# A minibinder against the strand face of holo-[acyl-carrier-protein] synthase

A phenylalanine, surrounded by valines, isoleucines and serines on neighbouring strands, marks the site examined here on holo-[acyl-carrier-protein] synthase from Actinomycetota. The binder is a 91-residue minibinder. All structures and binding effects are computed, and none has been measured.

Target sequence: MDHAGNIAGIGVDIVSVERIRVAAERSKAFLTRNFSDAELTYCLSQKEKYQHLAARFAAKEAVAKALGAGMKPTQVEVVHGPGGAPLARLSGTLQREHPDKRLFLSLSHDGEYAVAFCVAA

Starting binder: DEKEEVLGYIDKIAKAFMSGKDDEYDEIEKAAKKDNPRFGKFFKRLRDILKERKRLFREAKKDDGDDDDEWKKLVRMLKKAFKQIVKQLFQ

Co-folded model of the target and the binder:
Amino acid sequence: MDHAGNIAGIGVDIVSVERIRVAAERSKAFLTRNFSDAELTYCLSQKEKYQHLAARFAAKEAVAKALGAGMKPTQVEVVHGPGGAPLARLSGTLQREHPDKRLFLSLSHDGEYAVAFCVAA
Amino acid sequence: DEKEEVLGYIDKIAKAFMSGKDDEYDEIEKAAKKDNPRFGKFFKRLRDILKERKRLFREAKKDDGDDDDEWKKLVRMLKKAFKQIVKQLFQ
């Protein structure tokens, strides 16, 4: 069984790692406004912390685009699934308004940019 | 099978963008959508993002087209992300 026949939305976002670094260094509020405590704990413990933050920032934008929904960034949390694969977890009104949506998430980064791609099915 | 065919078209589109053969990616996308119609929005999204990023990349550069390693890295990153999502859709 595949999910390609039920694609409801597609979202992609590309984020500059440097822009994330600058924003994070200018303001602690940027971090708490955009990321969950679990996301911060994980990302800030990594050697390439700003790449990981940028990927999650892109993921939240990609999910919003795929759902066609306005959202607060913390309503989308990137978590690790089996094998370490990234998954998007919804909360708050975003979760309540999209209870049956399957979200497929892909993250990639290269030092300068992070990309997130989300399909809602 | 359809999965491998879609993955192959993603490779072809990315290659056209990396090699600067702008006219070729429209023809590749057209063929990809004809052969894999339920992925039409997917191929269009890949093409649109690559076109937008190419324009922005060229506008930010000092016309130094020789130093395009950064451009190729971005294209490879997008290609990888698109292929990963396709693989998930067929699980």

That phenylalanine is target F117. Binder helices 3 and 4 lie across the strands around it, while a binder loop and the end of helix 4 meet the target's N-terminus. Each mutant is built on, and compared with, the working design, meaning the best one so far. Edited residues belong to the binder, and the residues they contact belong to the target.

## Helix 3 and the tip of helix 4

R53M replaces a helix 3 arginine that rests against target I14. According to the structural model, it decreases binding. Methionine still reaches I14, so the contacts do not explain the loss.

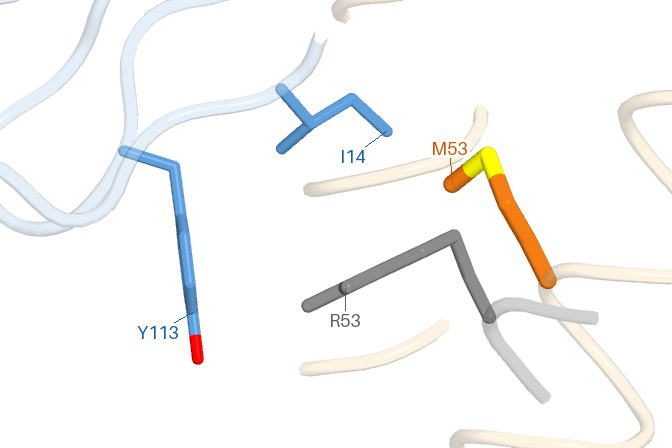
R53M is shown with target I14 and Y113, with the old side chain gray, the new one orange and target residues blue. Dashes in these pictures mark polar contacts in a single prediction; the discussion ignores those that don't recur across predictions.

L89N alters a leucine near the end of helix 4 that touches target H3 and F104 and shares a backbone hydrogen bond with H3. The variant is predicted to bind far less avidly than the working design. No reliable pose emerges, perhaps because a polar amide suits the F104 ring poorly.

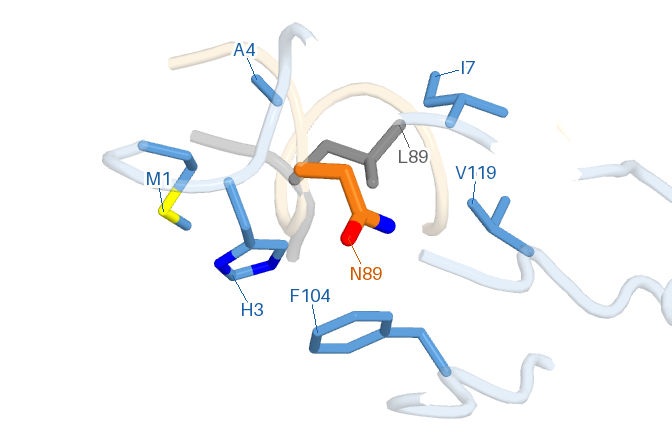
L89N is shown with target M1, H3, A4, I7, F104 and V119.

F42V+L46M changes two helix 3 residues: F42 lies against target F117, and L46 has no lasting target contact. The pair is predicted to make the binder bind no differently. V42 only grazes I7 and I10, and M46 stays off the target. Binder I49 gains I14 while binder F82 loses V12, shifts that may offset each other.

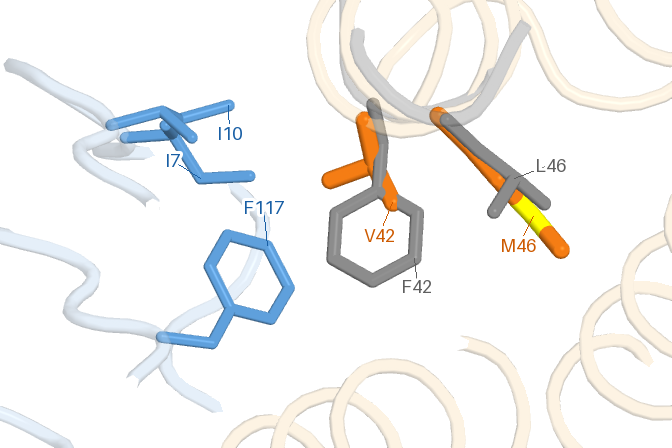
F42V+L46M is shown with target I7, I10 and F117.

L46M+R53M combines edits to the noncontacting leucine and the arginine beside target I14. In the model, binding falls sharply. M53 keeps I14, but binder F82 loses V12. Since R53M alone costs less, M46 probably adds to the penalty here, possibly through packing within the binder.

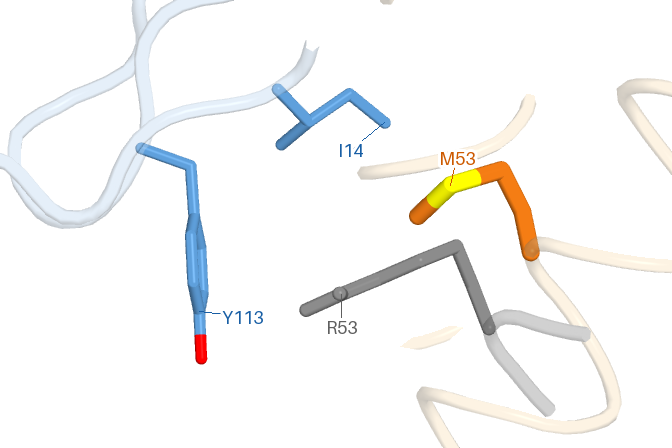
The R53M edit of this pair is shown with target I14 and Y113.

## Helix 4 along the strands

L74R+Q88E affects both ends of the helix 4 contact surface. L74 brushes target I14 and D110, while Q88 touches F104 and hydrogen-bonds to the L105 backbone. This variant is expected to bind much less avidly. The pose changes, and neither new residue holds a contact. Either charge could be responsible, and glutamate also lacks glutamine's hydrogen-bond donor.

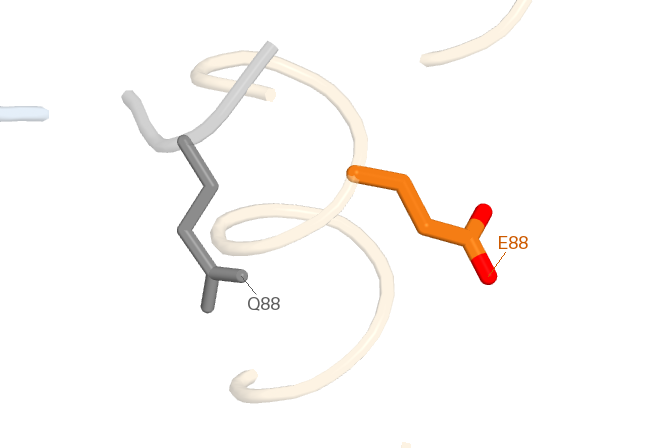
Q88E is shown with the old binder laid onto the new pose and no target residue close enough to draw.

I85S replaces a helix 4 isoleucine seated among target F104, L105, S106, F117 and V119. The edit makes predicted binding worse. Serine hydrogen-bonds to S106 and keeps F117 but gives up the rest, suggesting that polar bonds cannot repay the lost hydrophobic cover.

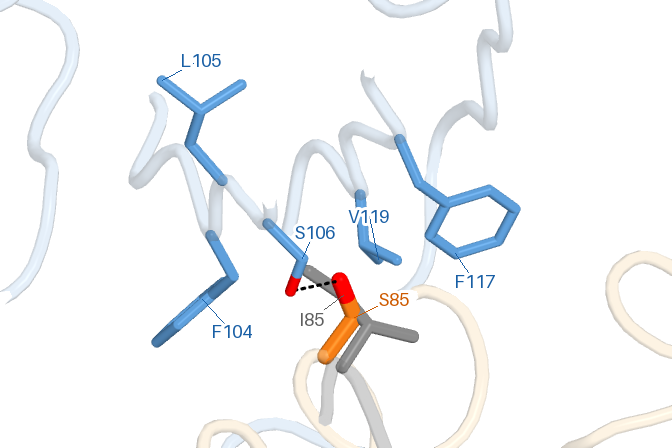
I85S is shown with target F104, L105, S106, F117 and V119.

K41G+I85V edits the same isoleucine together with a helix 3 lysine that skims target I10. According to the model, the pair increases binding, and it becomes the working design. V85 retains all of isoleucine's partners, G41 still skims I10, and binder M77 gains A114 as binder F82 loses V12. A smaller branched side chain may seat the helix better, but the two edits cannot be credited separately.

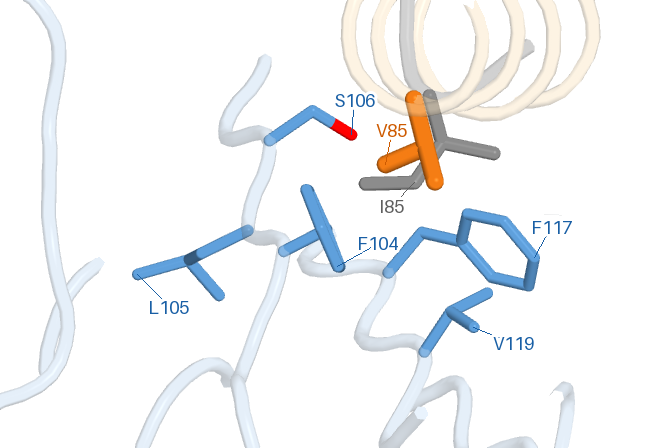
I85V is shown with target F104, L105, S106, F117 and V119.

R45N+L74W changes R45, which in helix 3 touches target I10 and V12, and L74, which now sits against I14. The variant is predicted to bind far less avidly than the working design. N45 keeps only I10, and W74 adds V115, but binder L78 loses I14 and binder V85 loses F104 and L105. The bulky indole may displace helix 4, although the shorter N45 could also contribute.

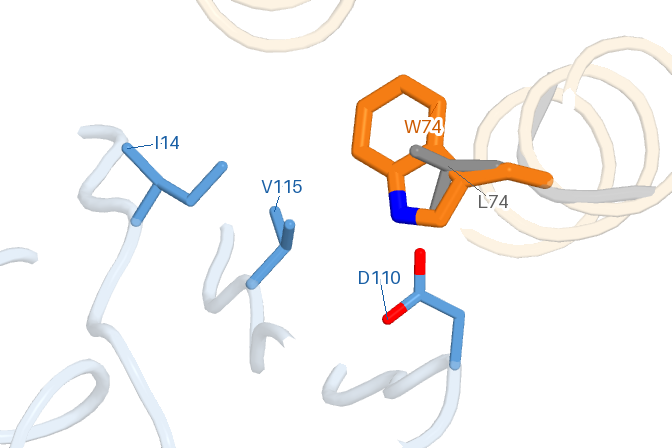
L74W is shown with target I14, D110 and V115, with the old binder laid onto the new pose.

## The rim of the strand face

F42Y+R45I replaces the phenylalanine against target F117 and the arginine over I10 and V12. The computed effect is worse binding. Y42 spreads across I10, F117 and V119, while I45 loses V12. Crowding by tyrosine and the loss of arginine's reach are both plausible causes.

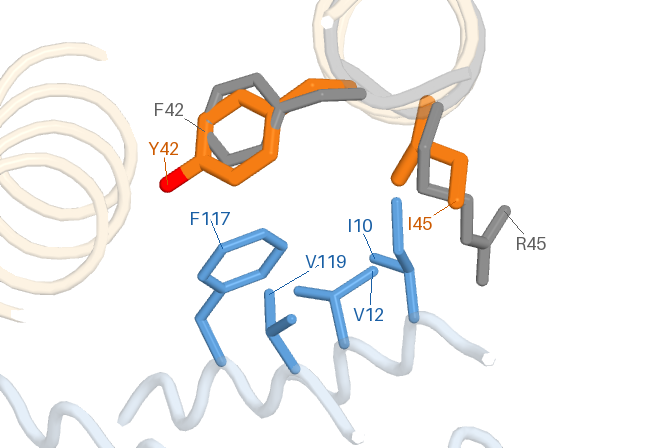
F42Y+R45I is shown with target I10, V12, F117 and V119.

E70F+L89F edits a helix 4 glutamate near the like charge of target E112, along with the leucine at H3 and F104. Modelled binding decreases. F70 meets Y113 and binder R53 gains a salt bridge to D13, but F89 loses H3 and its backbone bond. Binder F39 and F90 also leave A4 and D2, so a looser hold on the target's N-terminus may outweigh the gains.

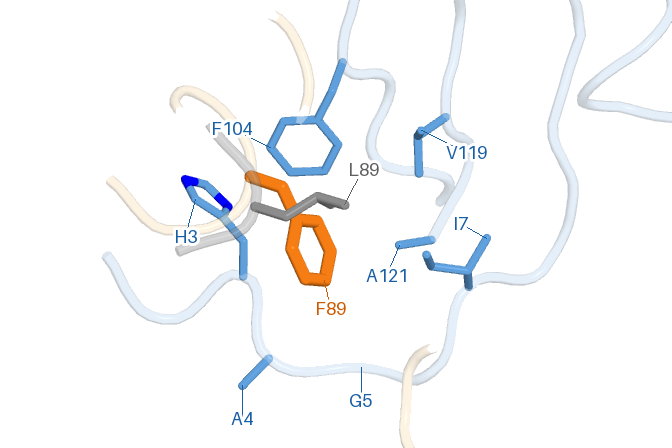
L89F is shown with target H3, A4, G5, I7, F104, V119 and A121.

K73F replaces a helix 4 lysine in light contact with target D110. This variant is predicted to bind less avidly. The ring settles against D110, probably a poor exchange because an acidic side chain favors a nearby positive charge.

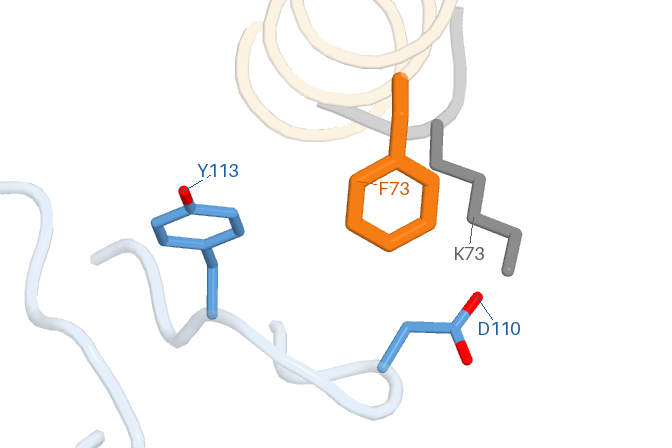
K73F is shown with target D110 and Y113.

## The middle of helix 4

A81G removes the methyl group from a residue that hydrogen-bonds to target S106 through a backbone contact. The edit is predicted to make the binder bind worse. Glycine only brushes S106 and F117. Despite new polar bonds elsewhere, binder L78 loses V115 and binder V85 loses F104 and L105, consistent with an underfilled interface or a less stable helix.

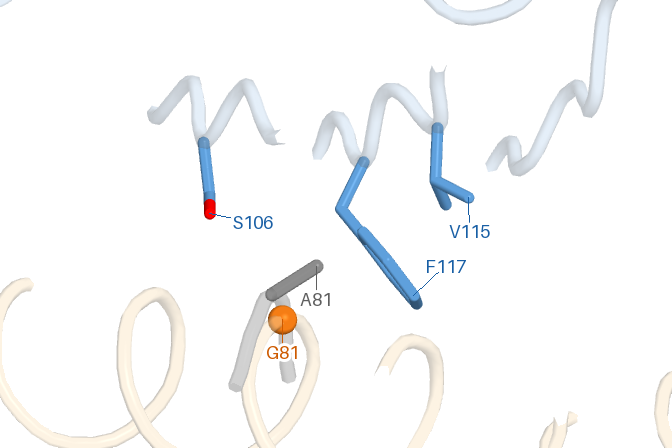
A81G is shown with target S106, V115 and F117.

L78K changes a leucine lying against target I14 and V115. According to the model, binding decreases greatly. The complex has no dependable pose, probably because burying a charge against these hydrophobic residues is costly.

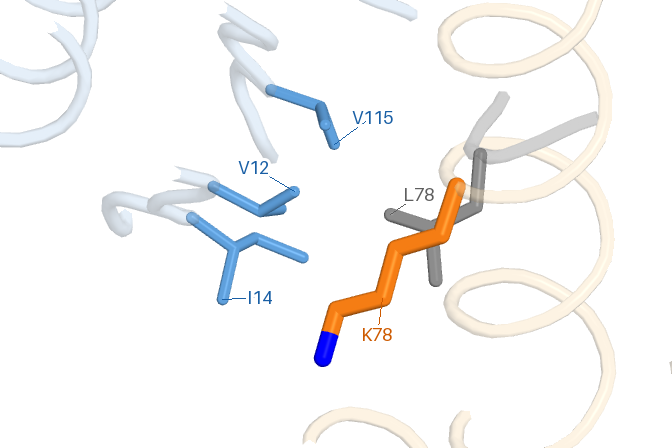
L78K is shown with target V12, I14 and V115.

L78A shortens the same leucine at I14 and V115. The variant is predicted to bind less avidly than the working design. Alanine loses I14 and scarcely reaches V115. The resulting gap appears more tolerable than a charge, but the position evidently favors nonpolar bulk.

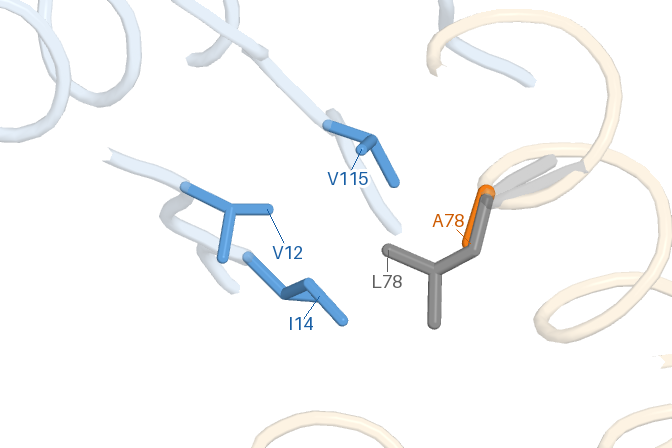
L78A is shown with target V12, I14 and V115.

## The binder loop and helix 3

R38E reverses the charge of a loop residue that forms a salt bridge with target D2 and touches A4. It makes predicted binding worse. E38 loses both partners, binder L89 loses its backbone bond to H3, and binder F90 leaves D2. The salt bridge thus seems to help position the target's N-terminus.

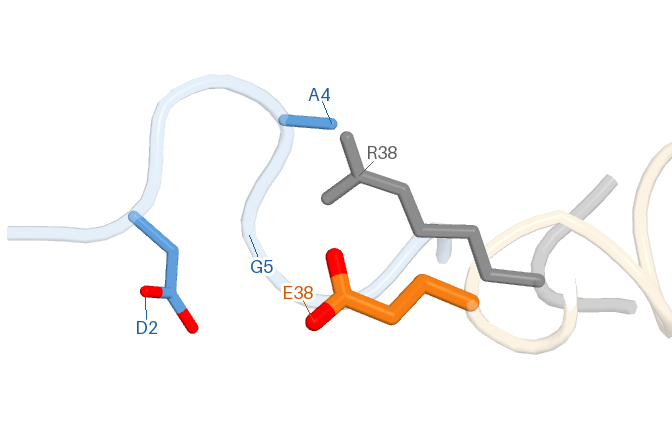
R38E is shown with target D2, A4 and G5.

R53A truncates the arginine resting on target I14. In the model, this decreases binding. Alanine hardly reaches I14. Because methionine keeps that contact and also falls short, arginine's charge or polar tip may matter as well as its length.

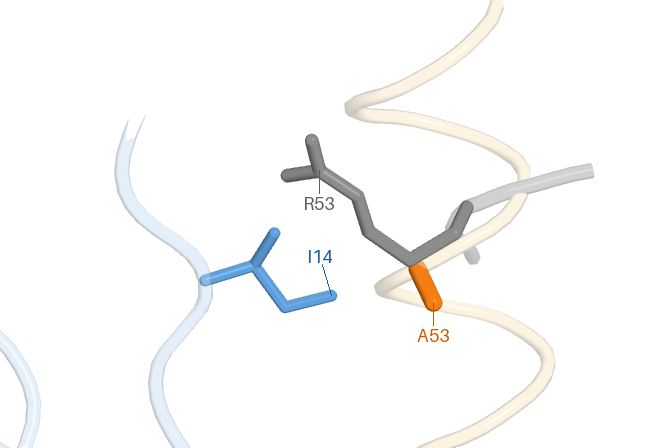
R53A is shown with target I14.

## Around target F117

A81V enlarges the helix 4 alanine that has the backbone hydrogen bond with target S106. The variant is expected to bind more avidly, and it becomes the working design. Valine contacts S106, L107, S108, V115 and F117, while binder V85 gives up S106. Glycine, alanine and valine fare progressively better, suggesting that this position has space to fill.

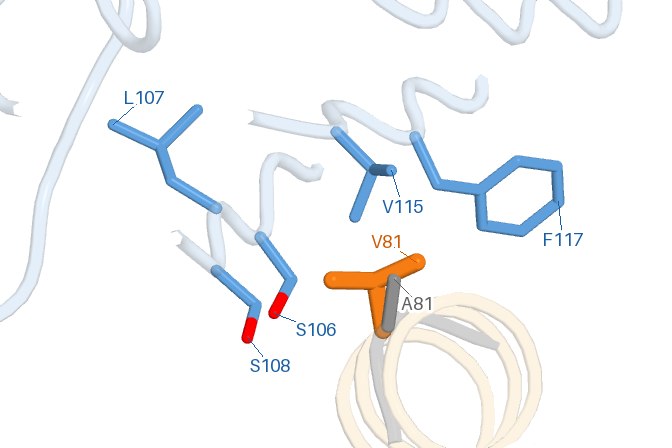
A81V is shown with target S106, L107, S108, V115 and F117.

F42V, this time alone, replaces a ring that now touches target F117 and V119. The edit is predicted to make the binder bind better, and it is carried forward. V42 keeps F117, and binder V85 regains S106 as binder M77 loses S108. A smaller residue may let the helices settle. The earlier neutral result could reflect the accompanying L46M or the different residues then at positions 41, 81 and 85.

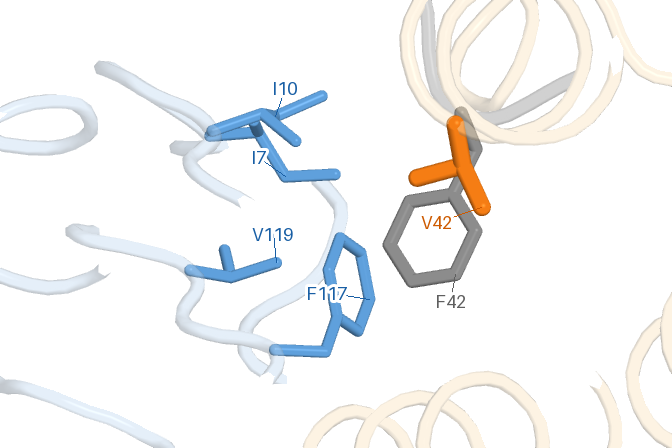
F42V is shown with target I7, I10, F117 and V119.

## What the predictions favor

The best design carries K41G+F42V+A81V+I85V. It is predicted to bind far better than the start, with a confidently modelled interface.

Final binder: DEKEEVLGYIDKIAKAFMSGKDDEYDEIEKAAKKDNPRFGGVFKRLRDILKERKRLFREAKKDDGDDDDEWKKLVRMLKKVFKQVVKQLFQ

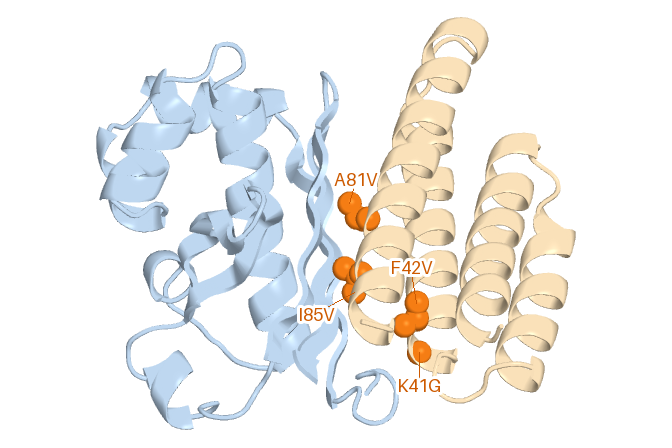
The final complex is shown with the target pale blue, the binder pale orange and side chains that differ from the start as orange spheres.

The predictions favor a closely fitted hydrophobic stripe on binder helix 4. Position 78 suits leucine against target I14 and V115. Positions 81 and 85 suit compact, branched side chains over S106 and F117, though the evidence for V85 comes paired with G41. Binder M77 and F82 extend this surface but remain untested. In helix 3, valine is preferred to phenylalanine at position 42 once the other retained edits are present.

At the rim, the models favor keeping binder R38 opposite target D2, K73 near D110, R53 over I14, and L89 at H3 and F104. Binder R45, L74 and Q88 also appear worth keeping, on the weaker evidence of paired edits. The changes to avoid are charged or polar side chains at 78, 85 and 89, truncation at 53, 78 and 81, an acid facing D2, and added aromatic bulk at the rim.